# Side-chain chemistry of a minibinder against a Crp/Fnr family regulator

A helical protein surface that mixes greasy side chains with small hydroxyl groups and charges poses a problem of balance: a binder must cover the nonpolar parts without leaving polar groups buried and unpaired. The target here, a Crp/Fnr family transcriptional regulator from Pseudomonadota, presented such a surface to an 80-residue minibinder. All structures and binding effects described below were computed, and none was measured.

Target sequence: MLLPTQNLSDEKRKLLKLYSALSEQDKLSLLAFAEFLLQRSVPDAEENKPTQLPEPKPIPRPEGESVVGAIKRLSESYHMLERSALLTETSSLMTAHVMHGRSAAEVIDELEALFKRHYEELVSTLREQ

Starting binder: NEEEVSEEEAERNLDKWEEIMEKLFKQFGVKNPEEAARKARKEAEDFARKLSPEEFEKKAIEFLKMFIKAMAGEDFFFSN

This is the structural model for those sequences.
């Protein structure tokens, strides 16, 4: 269970399915418990974690992609990026699309630049170690 | 008169939007969710003043559904 990058999407799907079936109170409890477990300092990242930086997964951009689809694709491609760090900027781009009428293609171009920029910043930080 | 009522309606819409966005940012672990929510409010200001409260609410719900689908998957819905 330590760092199973290969079945991450399957386990994430399973977790979300279970979460969806819970009552609202139990959803809140599950989220709180998950945050607690993260804070218990699981040492898998230090013991056997590779010291090399993961490369972005190459996933082709489909024609006519939706903004939701692009965020999912980019999150999968750039799985090493922490989602909370990009969330404010991602939400700004979604606002531009949904509320201000900017096209999906234009917003997706900016989403790709956003994820790439954060990846390049991460790489730069890790090279300085 | 009606412009002042419209401005009060826009402010109520923005207050609800900011509250919702703050809860979402907290839920997803944003470091300063209050500041992020204020930015989200500012980004919605022109939009909120152009729409009736009912139309703004429809768009806000559409945004929240898309946000949850994008961040957590299609079968997942946040409730606060």
């Amino acid at each position: 269970m330590l760092l199973p990058t290969q079945n991450l999407s399957d386990e994430k799907r399973k977790l979300l399915k279970l979460y969806s079936a819970l009552s609202e109170q139990d959803k809140l409890s599950l989220l709180a418990f998950a945050e607690f477990l993260l804070q218990r300092s699981v040492p898998d990242a230090e013991e056997n974690k590779p010291t090399q930086l993961p490369e972005p997964k190459p996933i082709p951009r489909p024609e006519g992609e939706s903004v939701v689809g692009a965020i999912k694709r980019l999150s999968e491609s750039y799985h090493m990026l922490e989602r909370s760090a990009l969330l404010t900027e991602t939400s700004s781009l979604m606002t531009a699309h949904v509320m201000h009428g900017r096209s999906a293609a234009e917003v997706i171009d900016e989403l790709e630049a956003l994820f790439k920029r954060h990846y390049e910043e991460l790489v730069s930080t890790l090279r300085e170690q | 008169n009606e412009e002042e009522v419209s401005e009060e309606e826009a402010e109520r819409n923005l207050d609800k939007w900011e509250e919702i966005m703050e809860k979402l940012f907290k839920q997803f672990g944003v470091k300063n969710p209050e500041e992020a929510a204020r930015k989200a409010r500012k980004e919605a200001e022109d939009f909120a003043r152009k729409l009736s409260p009912e139309e703004f609410e429809k768009k806000a719900i559409e945004f929240l559904k898309m946000f949850i689908k994008a961040m957590a998957g299609e079968d997942f819905f946040f409730s606060n």

In the starting model, the binder's first helix lay against target Leu87, Thr88, Ser91 and Met99, and its second reached Thr88, Ser92, Met99 and His100. Its third helix spanned the site from Val68 and Ile71 to Val98. Each variant was made from, and compared with, the incumbent, the best design up to that point. All mutations are in the binder.

## 1. Q27A + A72G

Predicted binding was essentially unchanged by Q27A + A72G. Neither position, in the first and third helices respectively, touched the target consistently before or after mutation. The binder settled somewhat differently, but the starting design remained the incumbent.

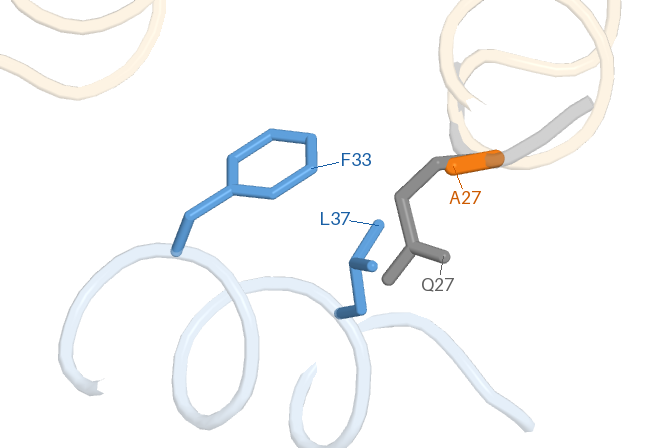
Q27A near target Phe33 and Leu37, with the old binder overlaid on the new pose; close-ups show the old side chain in gray, the new in orange and target residues in blue. Dashes in these pictures mark polar contacts in a single prediction; only those that persist from model to model count as bonds in the text.

## 2. F63M + M66V

F63M + M66V was predicted to diminish binding greatly. In the third helix, Phe63 had covered target Ser91, Met94 and Thr95, while Met66 had reached Val68, His97 and Val98. The variant could not be placed reliably, so its contacts were unknown. Losing a broad ring and a long side chain together plausibly weakened the center of the interface.

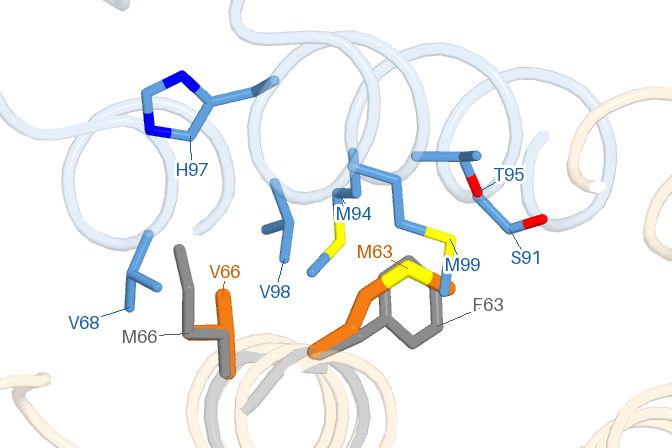
F63M + M66V overlaid on the earlier pose, with target Val68, Met94, Thr95 and Val98.

## 3. W17V + K69A

The calculation strongly disfavored W17V + K69A. Trp17 in the first helix had rested on target Met99, and Lys69 in the third on Val68. No dependable binding arrangement emerged. Both replacements were much shorter and may have removed nonpolar cover at opposite ends of the site, although their effects could not be separated.

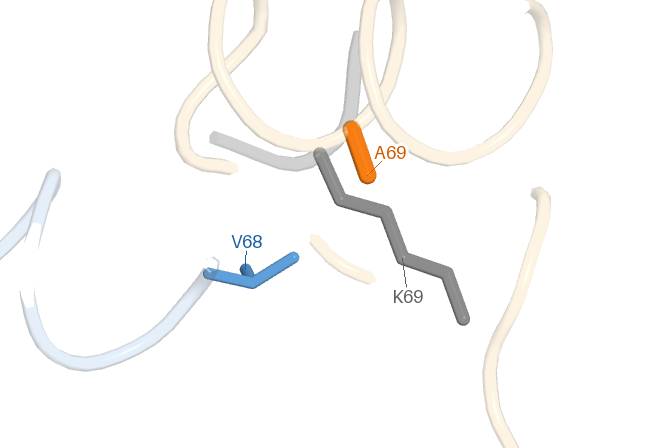
K69A overlaid on the earlier pose, beside target Val68.

## 4. A44L + D75S

With A44L + D75S, predicted binding was reduced. Ala44 in the second helix had only grazed target Met99, whereas leucine lay against both Thr95 and Met99. Binder Phe47 also gained contact with His100, and Lys59 with Met99. Loop position 75 stayed clear of the target. These added contacts did not explain the decline.

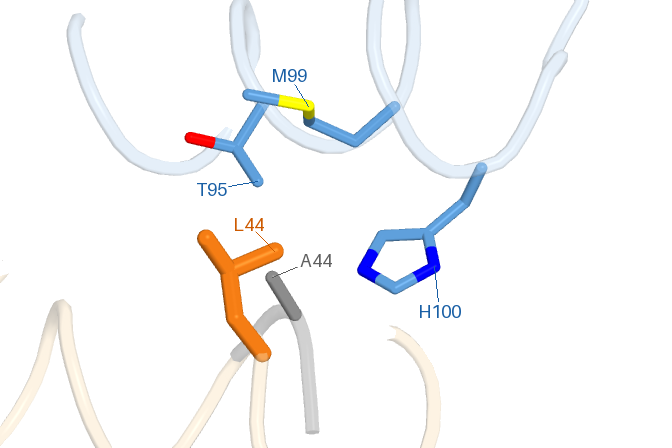
A44L with target Thr95, Met99 and His100.

## 5. F47Y + M71I

F47Y + M71I was predicted to be neutral and was not retained. Tyr47 in the second helix preserved the aromatic contact with target Met99. In the third helix, Met71 had touched target Leu87 and Thr90; isoleucine kept Leu87, lost Thr90 and formed a backbone hydrogen bond with Arg83. Both positions appeared to tolerate conservative changes.

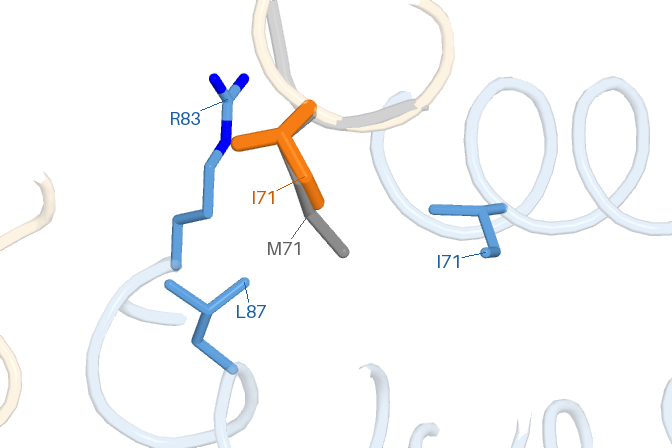
M71I with target Ile71, Arg83 and Leu87, the old binder overlaid on the new pose.

## 6. E43S + S79T

The E43S + S79T variant was predicted to bind more weakly. Glu43 in the second helix had lain against target Ser92, hydrogen-bonded to it, and made a backbone hydrogen bond with His100. Serine only brushed this region, probably because it was too short. Position 79 remained off the interface, while the salt bridge from binder Glu74 to target Lys72 disappeared.

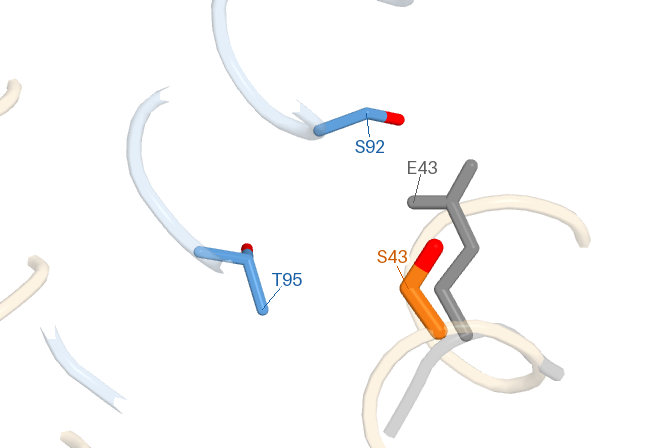
E43S with target Ser92 and Thr95, the old binder overlaid on the new pose.

## 7. Q27E + M71F

Q27E + M71F left predicted binding about the same. Phe71 kept methionine's contacts with target Leu87 and Thr90, added Ile71 and Arg83, and made a backbone hydrogen bond with Arg83. Position 27 still had no lasting contact. A ring evidently fitted at position 71, but its wider coverage did not displace the incumbent.

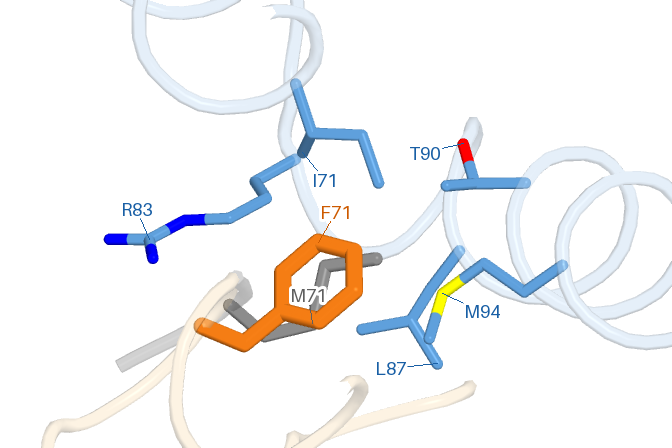
M71F among target Ile71, Arg83, Leu87, Thr90 and Met94.

## 8. F63Y + M66G

F63Y + M66G was predicted to be highly deleterious, and the complex could not be modelled with confidence. Tyrosine added a hydroxyl to the ring that had covered target Ser91, Met94 and Thr95. Glycine removed the side chain that had reached Val68, His97 and Val98, and it also tends to destabilize helices. Either mutation could have been responsible.

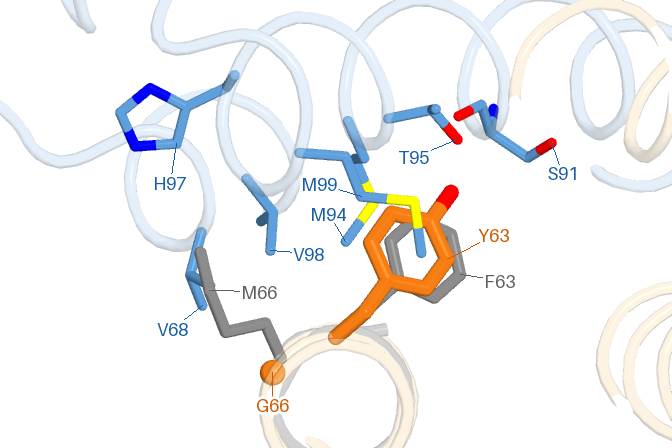
F63Y + M66G overlaid on the earlier pose, with target Val68, Ser91, Met94 and Val98.

## 9. F25M + F67E

Predicted binding fell sharply with F25M + F67E. In the first helix, Met25 kept target Leu87 but lost the phenylalanine's contacts with Thr88 and Ser91. In the third, Glu67 kept Leu87 and hydrogen-bonded to Ser91, but gave up Met94. The binder repositioned, with Met66 now touching Met94. The new hydrogen bond probably could not repay the loss of aromatic cover and the cost of a carboxylate on a greasy patch.

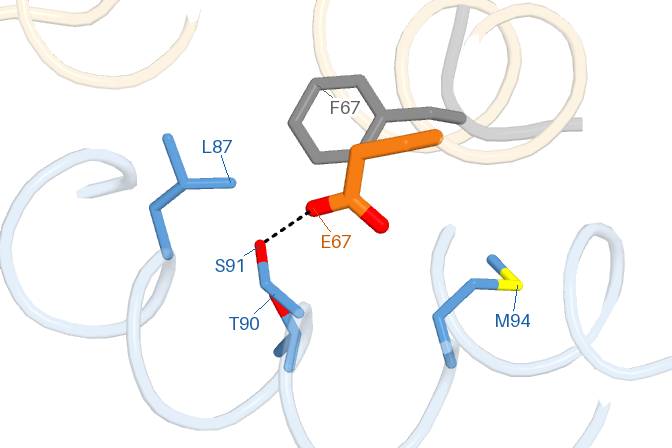
F67E with target Leu87, Thr90, Ser91 and Met94.

## 10. M21H + K69E

M21H + K69E was predicted to boost binding and became the incumbent. His21 in the first helix skimmed target Ser91, as methionine had, and also Thr95. Glu69 kept the contact with Val68. Elsewhere, binder Trp17 gained Thr95, Phe47 gained His100 and Lys59 gained Met99, while Glu43 and Phe63 lost some contacts. A negative charge near target Lys72 may have helped, but neither mutation was tested alone.

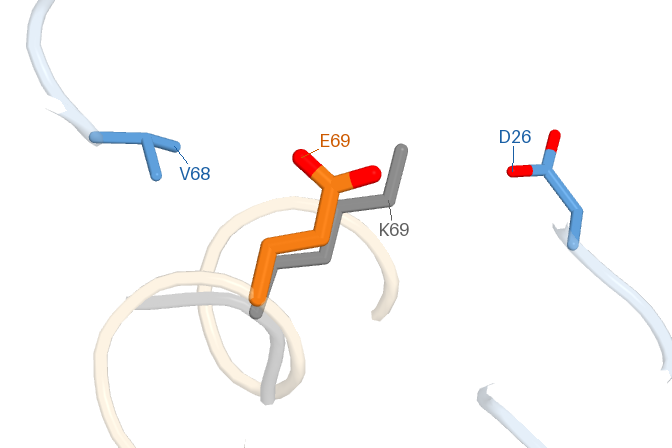
K69E with target Asp26 and Val68, the old binder overlaid on the new pose.

## 11. D46G + M71H

The calculation favored D46G + M71H, and both mutations were carried forward. Position 46 in the second helix did not engage the target. His71 kept methionine's contacts with target Ile71 and Leu87, and replaced simple contact with Thr90 by a hydrogen bond. Binder His21 now hydrogen-bonded to Ser91 and Phe63 regained Thr95, although Met66 lost Val67 and His97.

Since isoleucine and phenylalanine at position 71 had brought no predicted gain, a ring able to pair with a hydroxyl was a plausible advantage. A contribution from Gly46 could not be excluded.

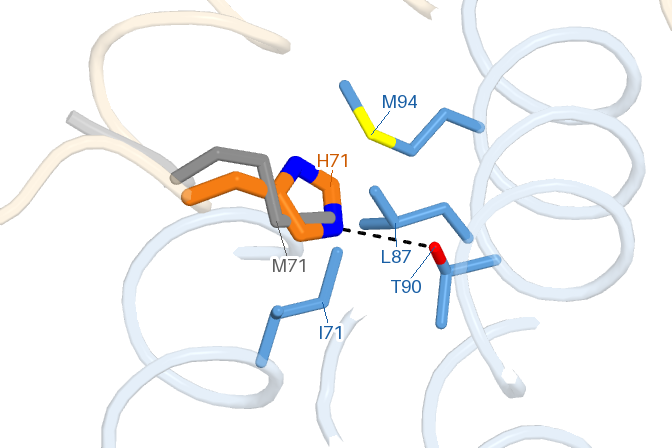
M71H with target Ile71, Leu87, Thr90 and Met94.

## 12. I20V + L51M

I20V + L51M made no appreciable difference to predicted binding and was set aside. Position 20 in the first helix lay outside the interface. Met51, in the loop after the second helix, made only the marginal contact with target Met99 that leucine had made.

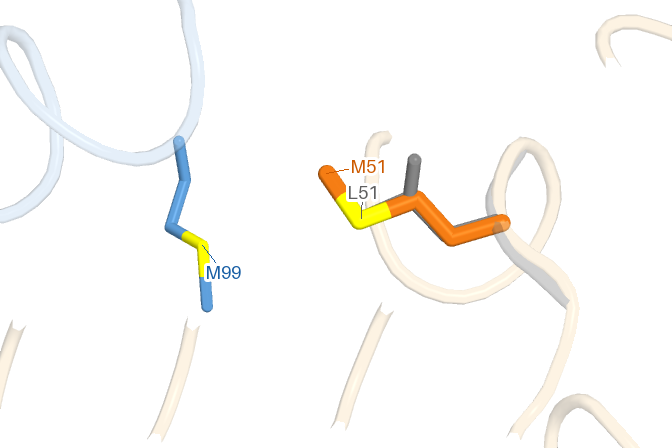
L51M beside target Met99, the old binder overlaid on the new pose.

## 13. F25L + F47Y

The F25L + F47Y variant was predicted to bind more weakly. Leu25 retained target Leu87 but lost Thr88 and Ser91, whereas Tyr47 preserved the contacts with Met99 and His100. The binder moved, bringing Ala36 onto Thr88 but separating His21 from its hydrogen bond to Ser91 and Phe63 from Thr95. Because F47Y had been tolerated in variant 5, loss of the Phe25 ring was the likelier cause.

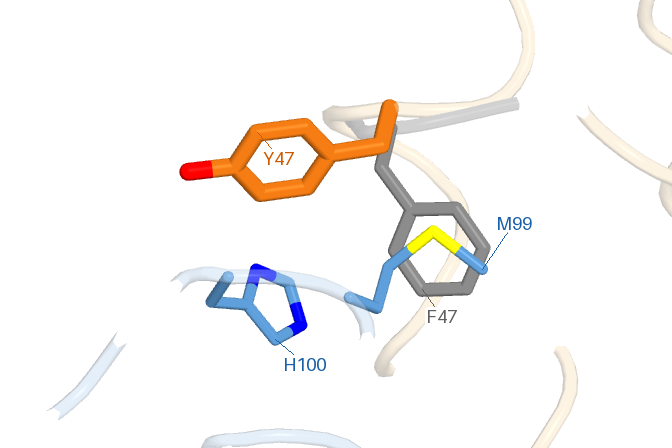
F47Y with target Met99 and His100, the old binder overlaid on the new pose.

## 14. F63I + E69K

F63I + E69K was strongly disfavored by the calculation. Ile63 kept target Thr95 but exchanged Met94 for Val98 and Met99. In the incumbent, Glu69 had rested on Val68 and formed a salt bridge with target Lys72; the restored lysine only skirted both. Hydrogen bonds from binder His21 to Ser91 and from Lys59 to the Val98 backbone also vanished. Uncovering Met94 and bringing like charges together could each have contributed.

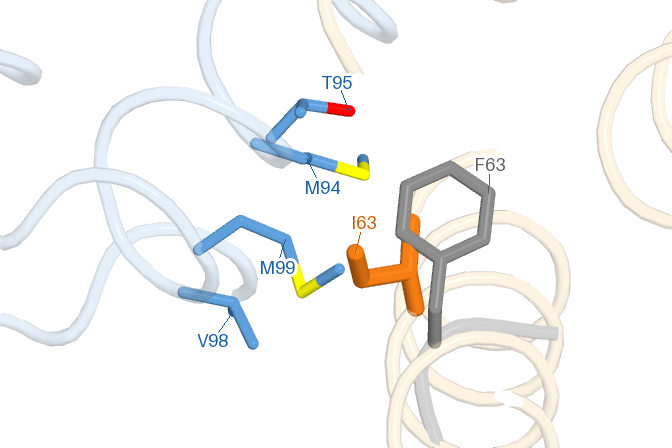
F63I with target Met94, Thr95, Val98 and Met99, the old binder overlaid on the new pose.

## 15. L51M + L64E

Predicted binding was improved by L51M + L64E, which became the incumbent. Met51 now lay properly against target Met99, which leucine had only grazed, and binder Phe63 gained Val98. Position 64 in the third helix made no persistent target contact as either residue. L51M had been neutral alongside I20V, so it could not take the credit alone; Glu64 may have acted indirectly, through the binder's own packing or charge.

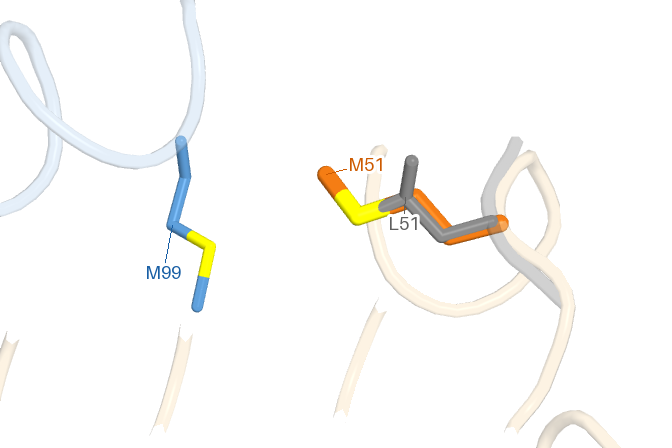
L51M beside target Met99.

## 16. E43R + F47Q

E43R + F47Q was predicted to be neutral and was not adopted. Arg43 kept the hydrogen bond to target Ser92, lay against that residue and added a backbone hydrogen bond with His100. Gln47 retained Met99 and His100 but lost Thr95. Elsewhere, the Glu69 salt bridge to target Lys72 reappeared, while His21 lost its bond to Ser91. Together with variant 6, this suggested that reach mattered more than charge at position 43.

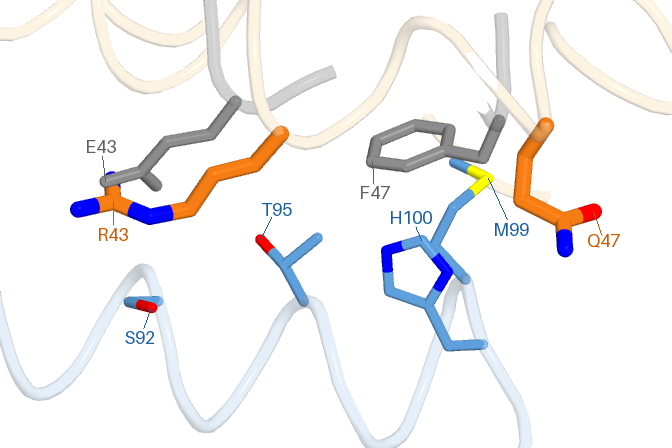
E43R + F47Q with target Ser92, Thr95, Met99 and His100.

## 17. F56R + F67T

F56R + F67T was predicted to diminish binding severely. In the third helix, Phe56 had rested on target Met99, a contact that arginine did not keep. Phe67 had covered Leu87, Ser91 and Met94, whereas threonine only just reached Leu87 and Met94. Binder Met66 gained Met94, but His21 lost its hydrogen bond to Ser91. Two nonpolar patches had thus lost aromatic cover, the probable source of the penalty.

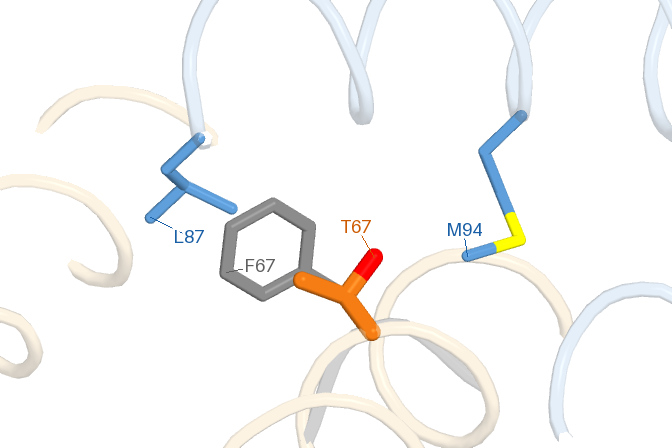
F67T with target Leu87 and Met94, the old binder overlaid on the new pose.

## 18. F56I + F67R

Predicted binding was greatly reduced by F56I + F67R. Ile56 kept only a glancing contact with target Met99. Arg67 reached Leu87 and Met94 and hydrogen-bonded to Thr90, but lost Ser91. Binder His21 again lost its bond to Ser91, and His71 drew away from target Ile71. As with glutamate, a charged side chain at position 67 found a polar partner yet seemed a poor substitute for the ring, although F56I may have shared the cost.

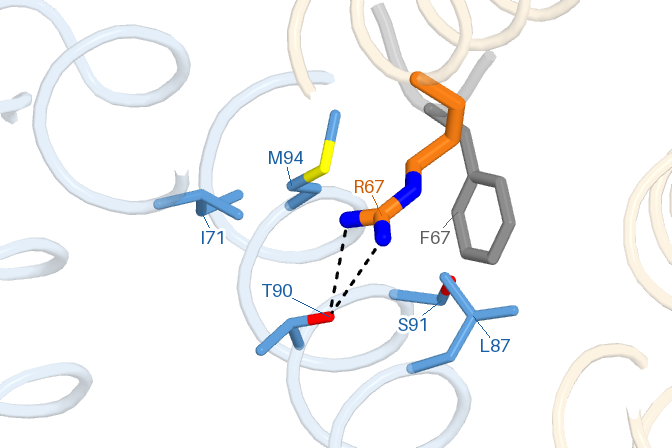
F67R with target Ile71, Leu87, Thr90, Ser91 and Met94.

## 19. K59F + A70Y

The K59F + A70Y variant was predicted to bind far more weakly, and its placement on the target was unreliable. In the third helix, Lys59 had lain along target Met99 and hydrogen-bonded to the Val98 backbone, which a phenylalanine side chain cannot do. Ala70 had fitted against target Val68 and Ile71, where tyrosine was probably too bulky.

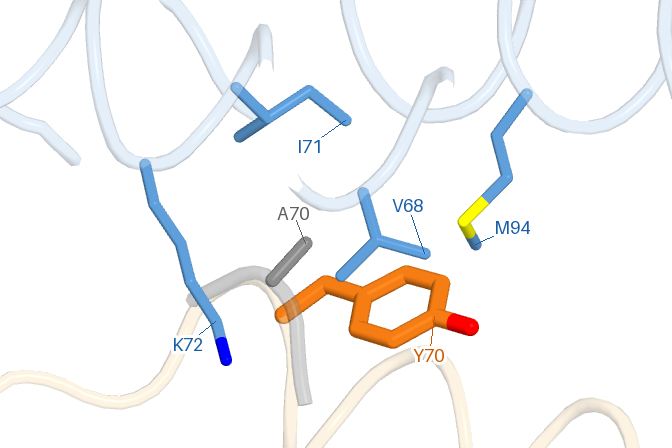
A70Y with target Val68, Ile71, Lys72 and Met94.

## The best design and the target's preferences

Variant 15 was the best design overall, carrying M21H + D46G + L51M + L64E + K69E + M71H. It was predicted to bind far more tightly than the starting design, with a confidently modelled interface.

Final binder: NEEEVSEEEAERNLDKWEEIHEKLFKQFGVKNPEEAARKARKEAEGFARKMSPEEFEKKAIEFEKMFIEAHAGEDFFFSN

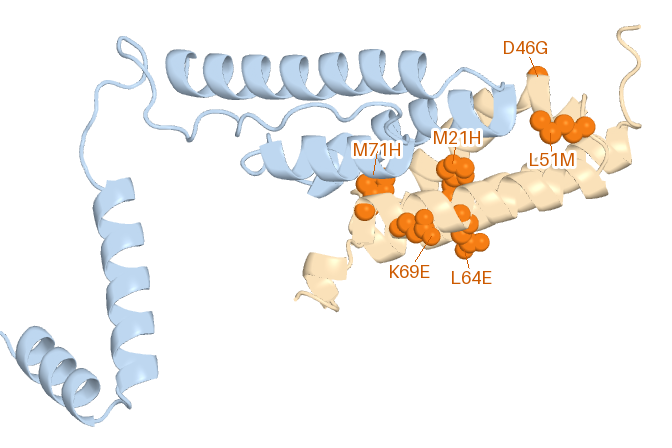
The whole final complex, with the target in pale blue, the binder in pale orange and side chains that differ from the start as orange spheres.

Because mutations came in pairs, preferences at single positions remained inferences. The predictions favored an aromatic core of binder Phe25, Phe63 and Phe67 over the target surface from Leu87 to Val98, flanked by a long Met66 and a small Ala70 against Val68. Target Met99 was best surrounded by Trp17, Phe47, Met51, Phe56 and Lys59, with position 47 also accepting tyrosine or glutamine.

Around this core, the predictions favored polar side chains able to reach the target's hydroxyl groups: His21 for Ser91, His71 for Thr90, and a long glutamate or arginine at position 43 for Ser92. They also favored keeping Lys59 by the Val98 backbone and an acidic residue at position 69, which intermittently paired with target Lys72. They argued against replacing the core rings with smaller or charged residues, shortening positions 17, 43 or 66, and adding bulk at positions 44 or 70, even where a substitution created new contacts.